Engineer: The target is a peptidase inhibitor I78 family protein: MNKIFMVPLIFLTACASLDGPAQQPTGPAVPAPADDTCNAAQHAGLVGQDATALERVLLMGPVRIIRPGDAVTMDFRPERINFHIDDSNRITSITCT

The starting design is a 94-residue minibinder: MKRIIRKIIRKIIKIIIKILRKLLKNMKKKERKKIRIILKIIRILRRIVKKMKKEYRKKAGKEPDANKALVELSEQEDNLTQADLMAKALLNLQ

Predicted complex (target, then binder):
């Protein structure tokens, strides 16, 4: 396989833009207590549920819903709760970024 | 530059969240029509914020205010997502 044909456009998003491709989180599905700056532990039961479950939960701070392929701002907001959704519309993890 | 428009949008979003918090406290009263109107307003505001972000992205790296405006508008999108879910949760509790 010739490896040189695969890469040309992916890195164009790095130029002056504040947005970047959403990345799959590599840590635990719910932040550890020391890292839980967005009250994620209260919502740990949502992991594994369909994303429509979010419509039955009261979320009192800023919220970001991240789906595969979403462009997200690269800012850091520890109080913002992020719900990561997979291609099956299921909540896979919660982060505070 | 439309700095005043961004300030007005921020104030409207704050008022929407305040109204939703008040409706949460007064759950005995059926307010489904009011909540549905709020959801329509949220949808309109999300379209406006997305359009403004697209316009400021064209200026990113060319004007220092454009990056600040994009951060502020991203914060308002996060607040609109919160408001949207709060409104939907309130409808489910009615």
């Amino acid at each position: 396989m010739n490896k040189i044909f695969m890469v040309p456009l992916i890195f164009l998003t790095a130029c002056a833009s504040l947005d970047g491709p959403a990345q799959q989180p590599t840590g635990p599905a719910v932040p550890a207590p020391a890292d839980d700056t967005c009250n994620a532990a209260q919502h740990a039961g949502l992991v594994g549920q369909d994303a429509t479950a979010l419509e039955r939960v009261l979320l009192m701070g800023p919220v970001r819903i991240i789906r595969p392929g979403d462009a997200v701002t690269m800012d850091f907001r520890p109080e913002r709760i992020n719900f990561h959704i997979d291609d099956s519309n299921r909540i896979t993890s919660i982060t505070c970024t | 530059m439309k700095r005043i428009i961004r300030k007005i949008i921020r104030k409207i979003i704050k008022i929407i969240i305040k109204i939703l918090r008040k409706l949460l406290k007064n759950m005995k009263k059926k307010e489904r029509k009011k909540i549905r109107i709020i959801l329509k307003i949220i949808r309109i505001l999300r379209r406006i914020v997305k359009k403004m972000k697209k316009e400021y992205r064209k200026k990113a790296g060319k004007e220092p205010d454009a990056n600040k405006a994009l951060v502020e508008l991203s914060e308002q999108e996060d607040n609109l997502t919160q408001a949207d879910l709060m409104a939907k949760a309130l409808l489910n509790l009615q």

How does it sit?

Analyst: Mostly on its third helix. Binder D78 pairs backbones with target V63 and forms salt bridges with target R77 and R80. Further along, binder Q82 meets target M60 and G61, and binder L85 rests against target L54 and E55. The first helix reaches target L58 and M60, and the second reaches target D19. These structures and all the binding effects are computed, not measured.

Engineer: Do the binder mutations R57N, T81Y and Q82M together favour or disfavour binding?

Analyst: They are predicted to disfavour it strongly. Binder R57 had a salt bridge to target D19, T81 lay against target V63 and I65, and Q82 hydrogen-bonded to the target's M60 backbone. No reliable pose emerges, so lost polar bonds and crowding are only possible causes.

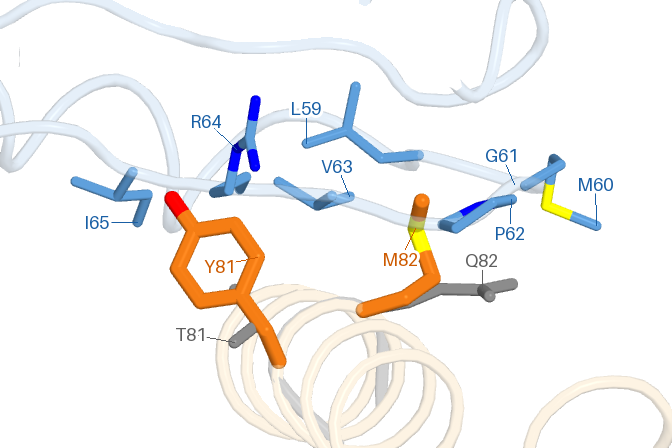
Q82M and T81Y on the earlier pose near target L59 to I65, with old side chains gray, new ones orange and target residues blue. In every panel, a dashed line is a polar contact in that particular model; the text follows the consensus of the predictions, so the two can differ.

Engineer: Do E31F, N67L and N79Y make the association less stable?

Analyst: No, the modelled association becomes more stable, and this variant becomes the incumbent. On the third helix, both asparagines only grazed the target. Now L67 packs against target L18, while Y79 covers target P62 and hydrogen-bonds to target R77. Loop position 31 makes no lasting contact either way. Added nonpolar packing probably helps, though no mutation is isolated.

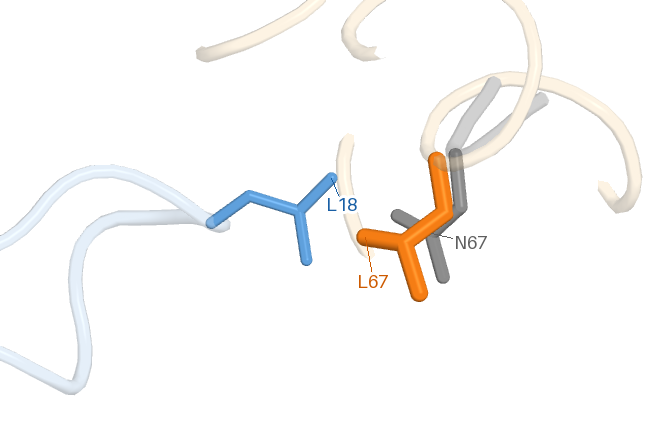
N67L beside target L18.

Engineer: Would Y79E tighten or loosen the grip?

Analyst: Loosen it, by prediction. Glutamate keeps neither the packing on target P62 nor the hydrogen bond to target R77. The ring apparently offers more here than a charge complementary to arginine.

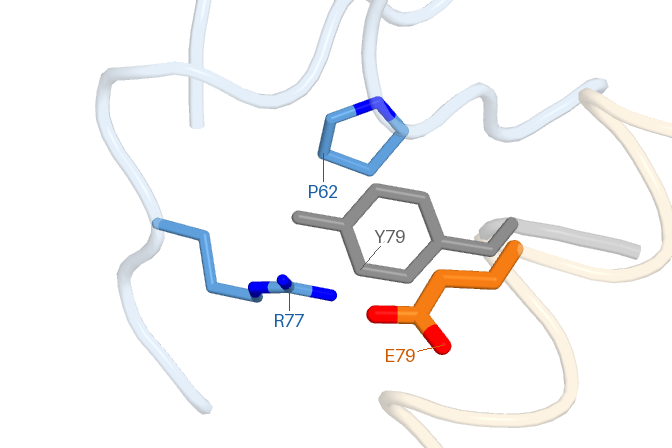
Y79E beside target P62 and R77.

Engineer: I'm worried L67E, E75P and M86V might wreck binding. Should I be?

Analyst: Yes, binding is predicted to worsen greatly. Position 67 leaves target L18, position 75 nearly leaves target R77, and position 86 remains marginal. First-helix contacts with target L58 and M60 also go. Proline may disturb the third helix, and glutamate is a poor partner for leucine.

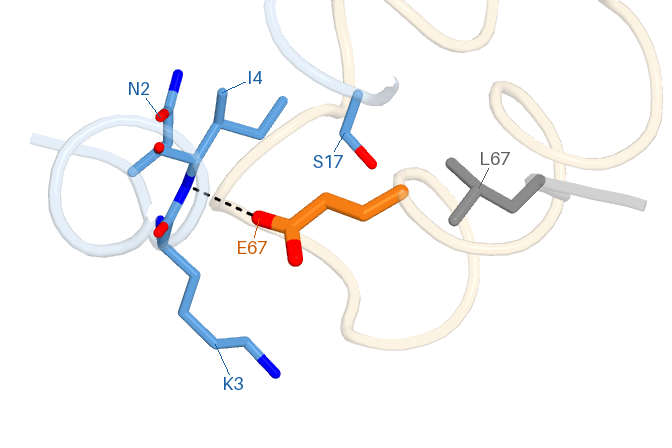
L67E, with the old binder laid onto the new pose, near target N2, K3, I4 and S17.

Engineer: Comment on whether D78V, T81I and M86I favour binding.

Analyst: They heavily disfavour predicted binding, leaving no dependable pose. Valine cannot reproduce D78's salt bridges to the target arginines. T81 touched target V63, while M86 only brushed the target. The missing charge is a plausible cause, but the mutations come together.

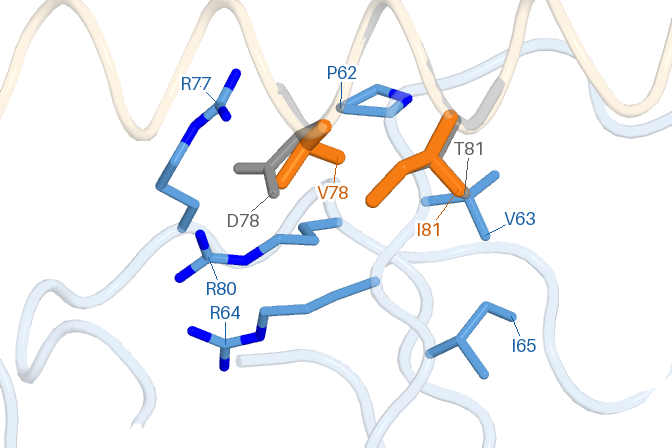
D78V and T81I on the earlier pose near target V63, I65, R77 and R80.

Engineer: Does Y79Q make the association less stable?

Analyst: Yes, much less stable in the prediction. The ring that met target P62 and R77 is gone, and the binder cannot be placed with confidence. Those contacts don't explain the severity, since the starting design docks with asparagine here.

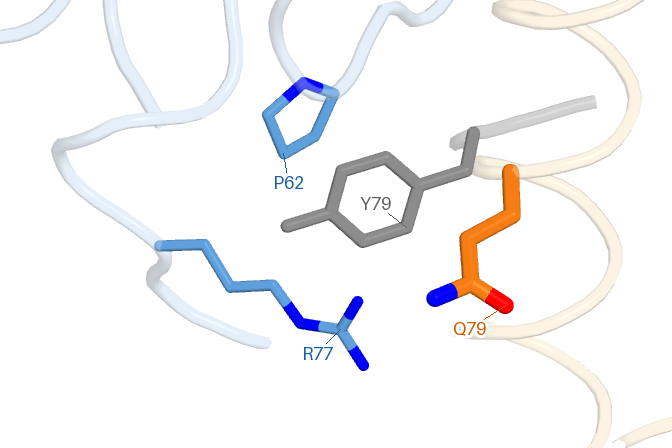
Y79Q beside target P62 and R77.

Engineer: Would L70N, S74K and K88I tighten or loosen the grip?

Analyst: They are expected to loosen it sharply. Binder L70 skimmed target L18, S74 sat against target T73, and K88 formed a salt bridge with target E55. Isoleucine cannot keep that bridge and lysine may crowd serine's place, but the new pose is too uncertain to tell.

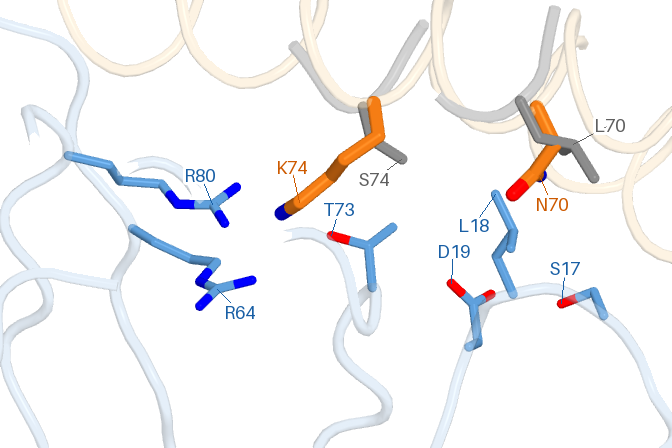
S74K and L70N on the earlier pose near target L18, D19 and T73.

Engineer: Should I worry about L85I?

Analyst: Yes, predicted binding is far worse. Leucine packed against target L54, E55 and L59, whereas isoleucine keeps only L59. The two are equal in size and both nonpolar, so shape probably matters: isoleucine branches nearer the backbone and seems to fill this spot poorly.

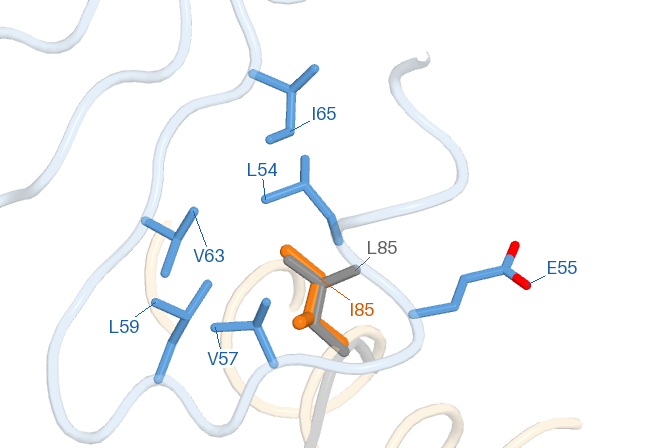
L85I among target L54, E55 and L59.

Engineer: Do D78W, T81F and L85K favour or disfavour binding?

Analyst: They strongly disfavour it in the model, and no trustworthy pose remains. Bulky rings replace the aspartate facing target R77 and R80 and the threonine on target V63, while lysine brings charge toward target L54 and L59. Any of these could be responsible.

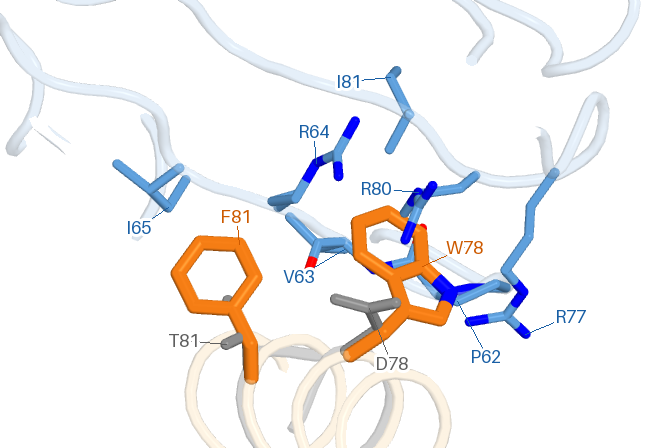
D78W and T81F on the earlier pose near target V63, I65, R77 and R80.

Engineer: Do R57M, E75L and Q82T destabilise the association?

Analyst: Yes, its computed stability falls a long way. Position 57 loses its bridge to target D19, though L75 still touches target R77. At 82, hydrogen bonds shift from the backbone of target L59 and M60 to that of G61 and V63. Binder D78 also loses its backbone pairing, suggesting that the helix sits differently.

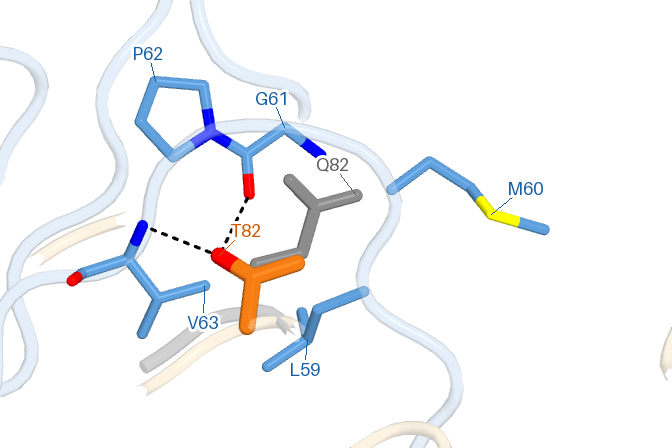
Q82T beside target L59 to V63.

Engineer: Would E75R, Y79N and T81I tighten or loosen the hold?

Analyst: The predicted hold is far looser, with no settled pose. Arginine puts a like charge where E75 met target R77, asparagine removes the ring from target P62, and isoleucine adds bulk by target V63. Their separate costs are unknown.

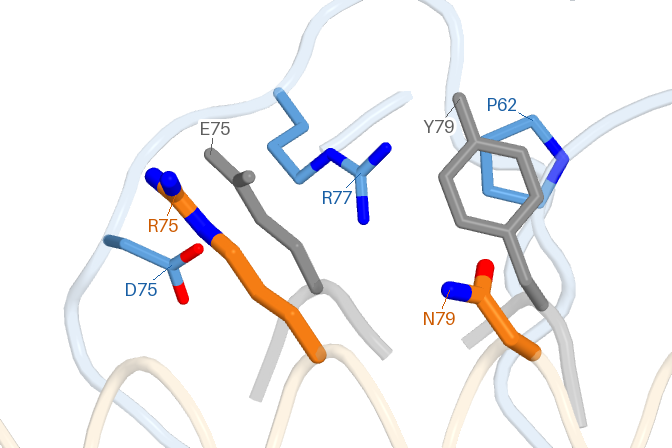
E75R and Y79N near target P62, D75 and R77.

Engineer: Is there reason to fear that D78Y wrecks binding?

Analyst: Yes, binding is expected to deteriorate severely. This mutation alone leaves the binder without a credible placement. Aspartate sat against target P62 and bridged to target R77 and R80, so the site seems to need its charge, its compactness or both.

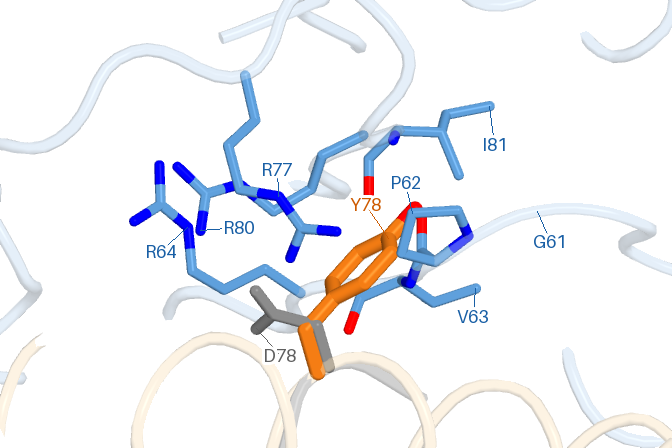
D78Y on the earlier pose near target P62, V63, R77 and R80.

Engineer: Comment on whether R21V, S74I and L85W favour binding.

Analyst: They are predicted to disfavour it greatly. First-helix R21 held target M60, S74 touched target T73, and L85 nestled against target L54, E55 and L59. The new arrangement is unresolved. Tryptophan may be too large, though the other mutations could matter as much.

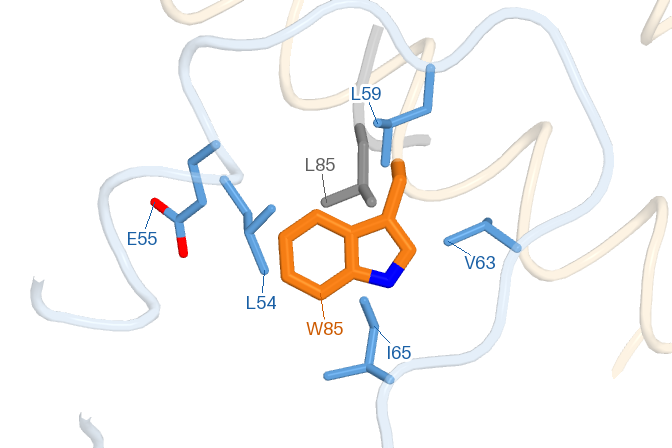
L85W among target L54, E55 and L59.

Engineer: Does E75F make the association less stable?

Analyst: No, modelled stability is about the same, and the incumbent stays. Phenylalanine keeps the contact with target R77 and adds target P62 and R80, while binder E72 gains a bridge to R77. However, the first helix loses contacts with target L58 and M60, so gains and losses may cancel.

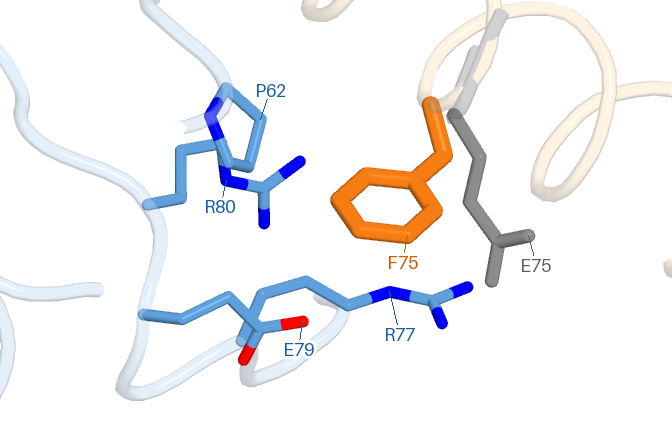
E75F beside target P62, R77 and R80.

Engineer: Would A89L tighten or loosen the grip?

Analyst: Tighten it, the prediction says, and the mutation is carried forward. Near the end of the third helix, leucine touches target R56 and L58 as alanine did, perhaps covering them more fully. Binder T81 also regains target I65. That apparently outweighs losing the backbone hydrogen bond to target E55 and some packing by other residues on target L58 and M60.

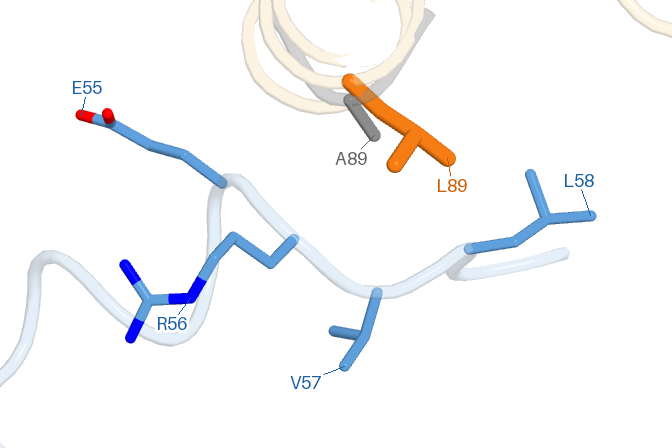
A89L beside target E55 to L58.

Engineer: I'm worried M27P, V71F and N92R might wreck binding. Should I be?

Analyst: No, they are predicted to enhance it, making this the incumbent. Position 71 trades target L18 for packing on target D75 and a backbone hydrogen bond with target R77. Binder N92 bonded to the target's E55 backbone, whereas R92 forms a salt bridge with E55 and packs against it and target R56, despite the latter's like charge. Loop position 27 has no steady contact before or after. The credit belongs to the set.

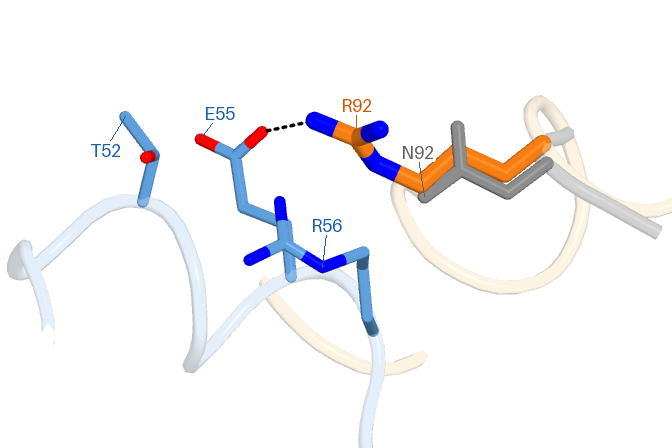
N92R beside target T52, E55 and R56.

Engineer: Which design is best overall?

Analyst: That one, carrying M27P, E31F, N67L, V71F, N79Y, A89L and N92R. Its predicted binding is far better than the starting design's, with a confidently modelled interface: MKRIIRKIIRKIIKIIIKILRKLLKNPKKKFRKKIRIILKIIRILRRIVKKMKKEYRKKAGKEPDALKALFELSEQEDYLTQADLMAKLLLRLQ

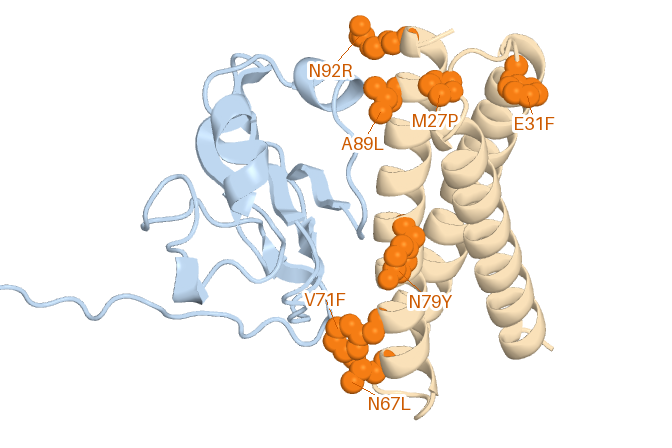
The final complex, with the target pale blue, the binder pale orange and side chains that differ from the start as orange spheres.

Engineer: What does this target want from a binder?

Analyst: The predictions favour a helix presenting aspartate at 78 to target R77 and R80, tyrosine at 79 to target P62, leucine at 85 to target L54 and E55, and leucine at 89 to target R56 and L58. Single mutations support each choice.

Grouped mutations give weaker support for glutamine at 82 along the target backbone, nonpolar side chains at 67 and 71, small ones at 74 and 81, and positive charges at 88 and 92 for target E55 and at 57 for target D19. Position 75 accepts glutamate or phenylalanine. The predictions argue against trading the aspartate at 78 for bulk, removing the ring at 79, or reshaping the leucine at 85, even to isoleucine.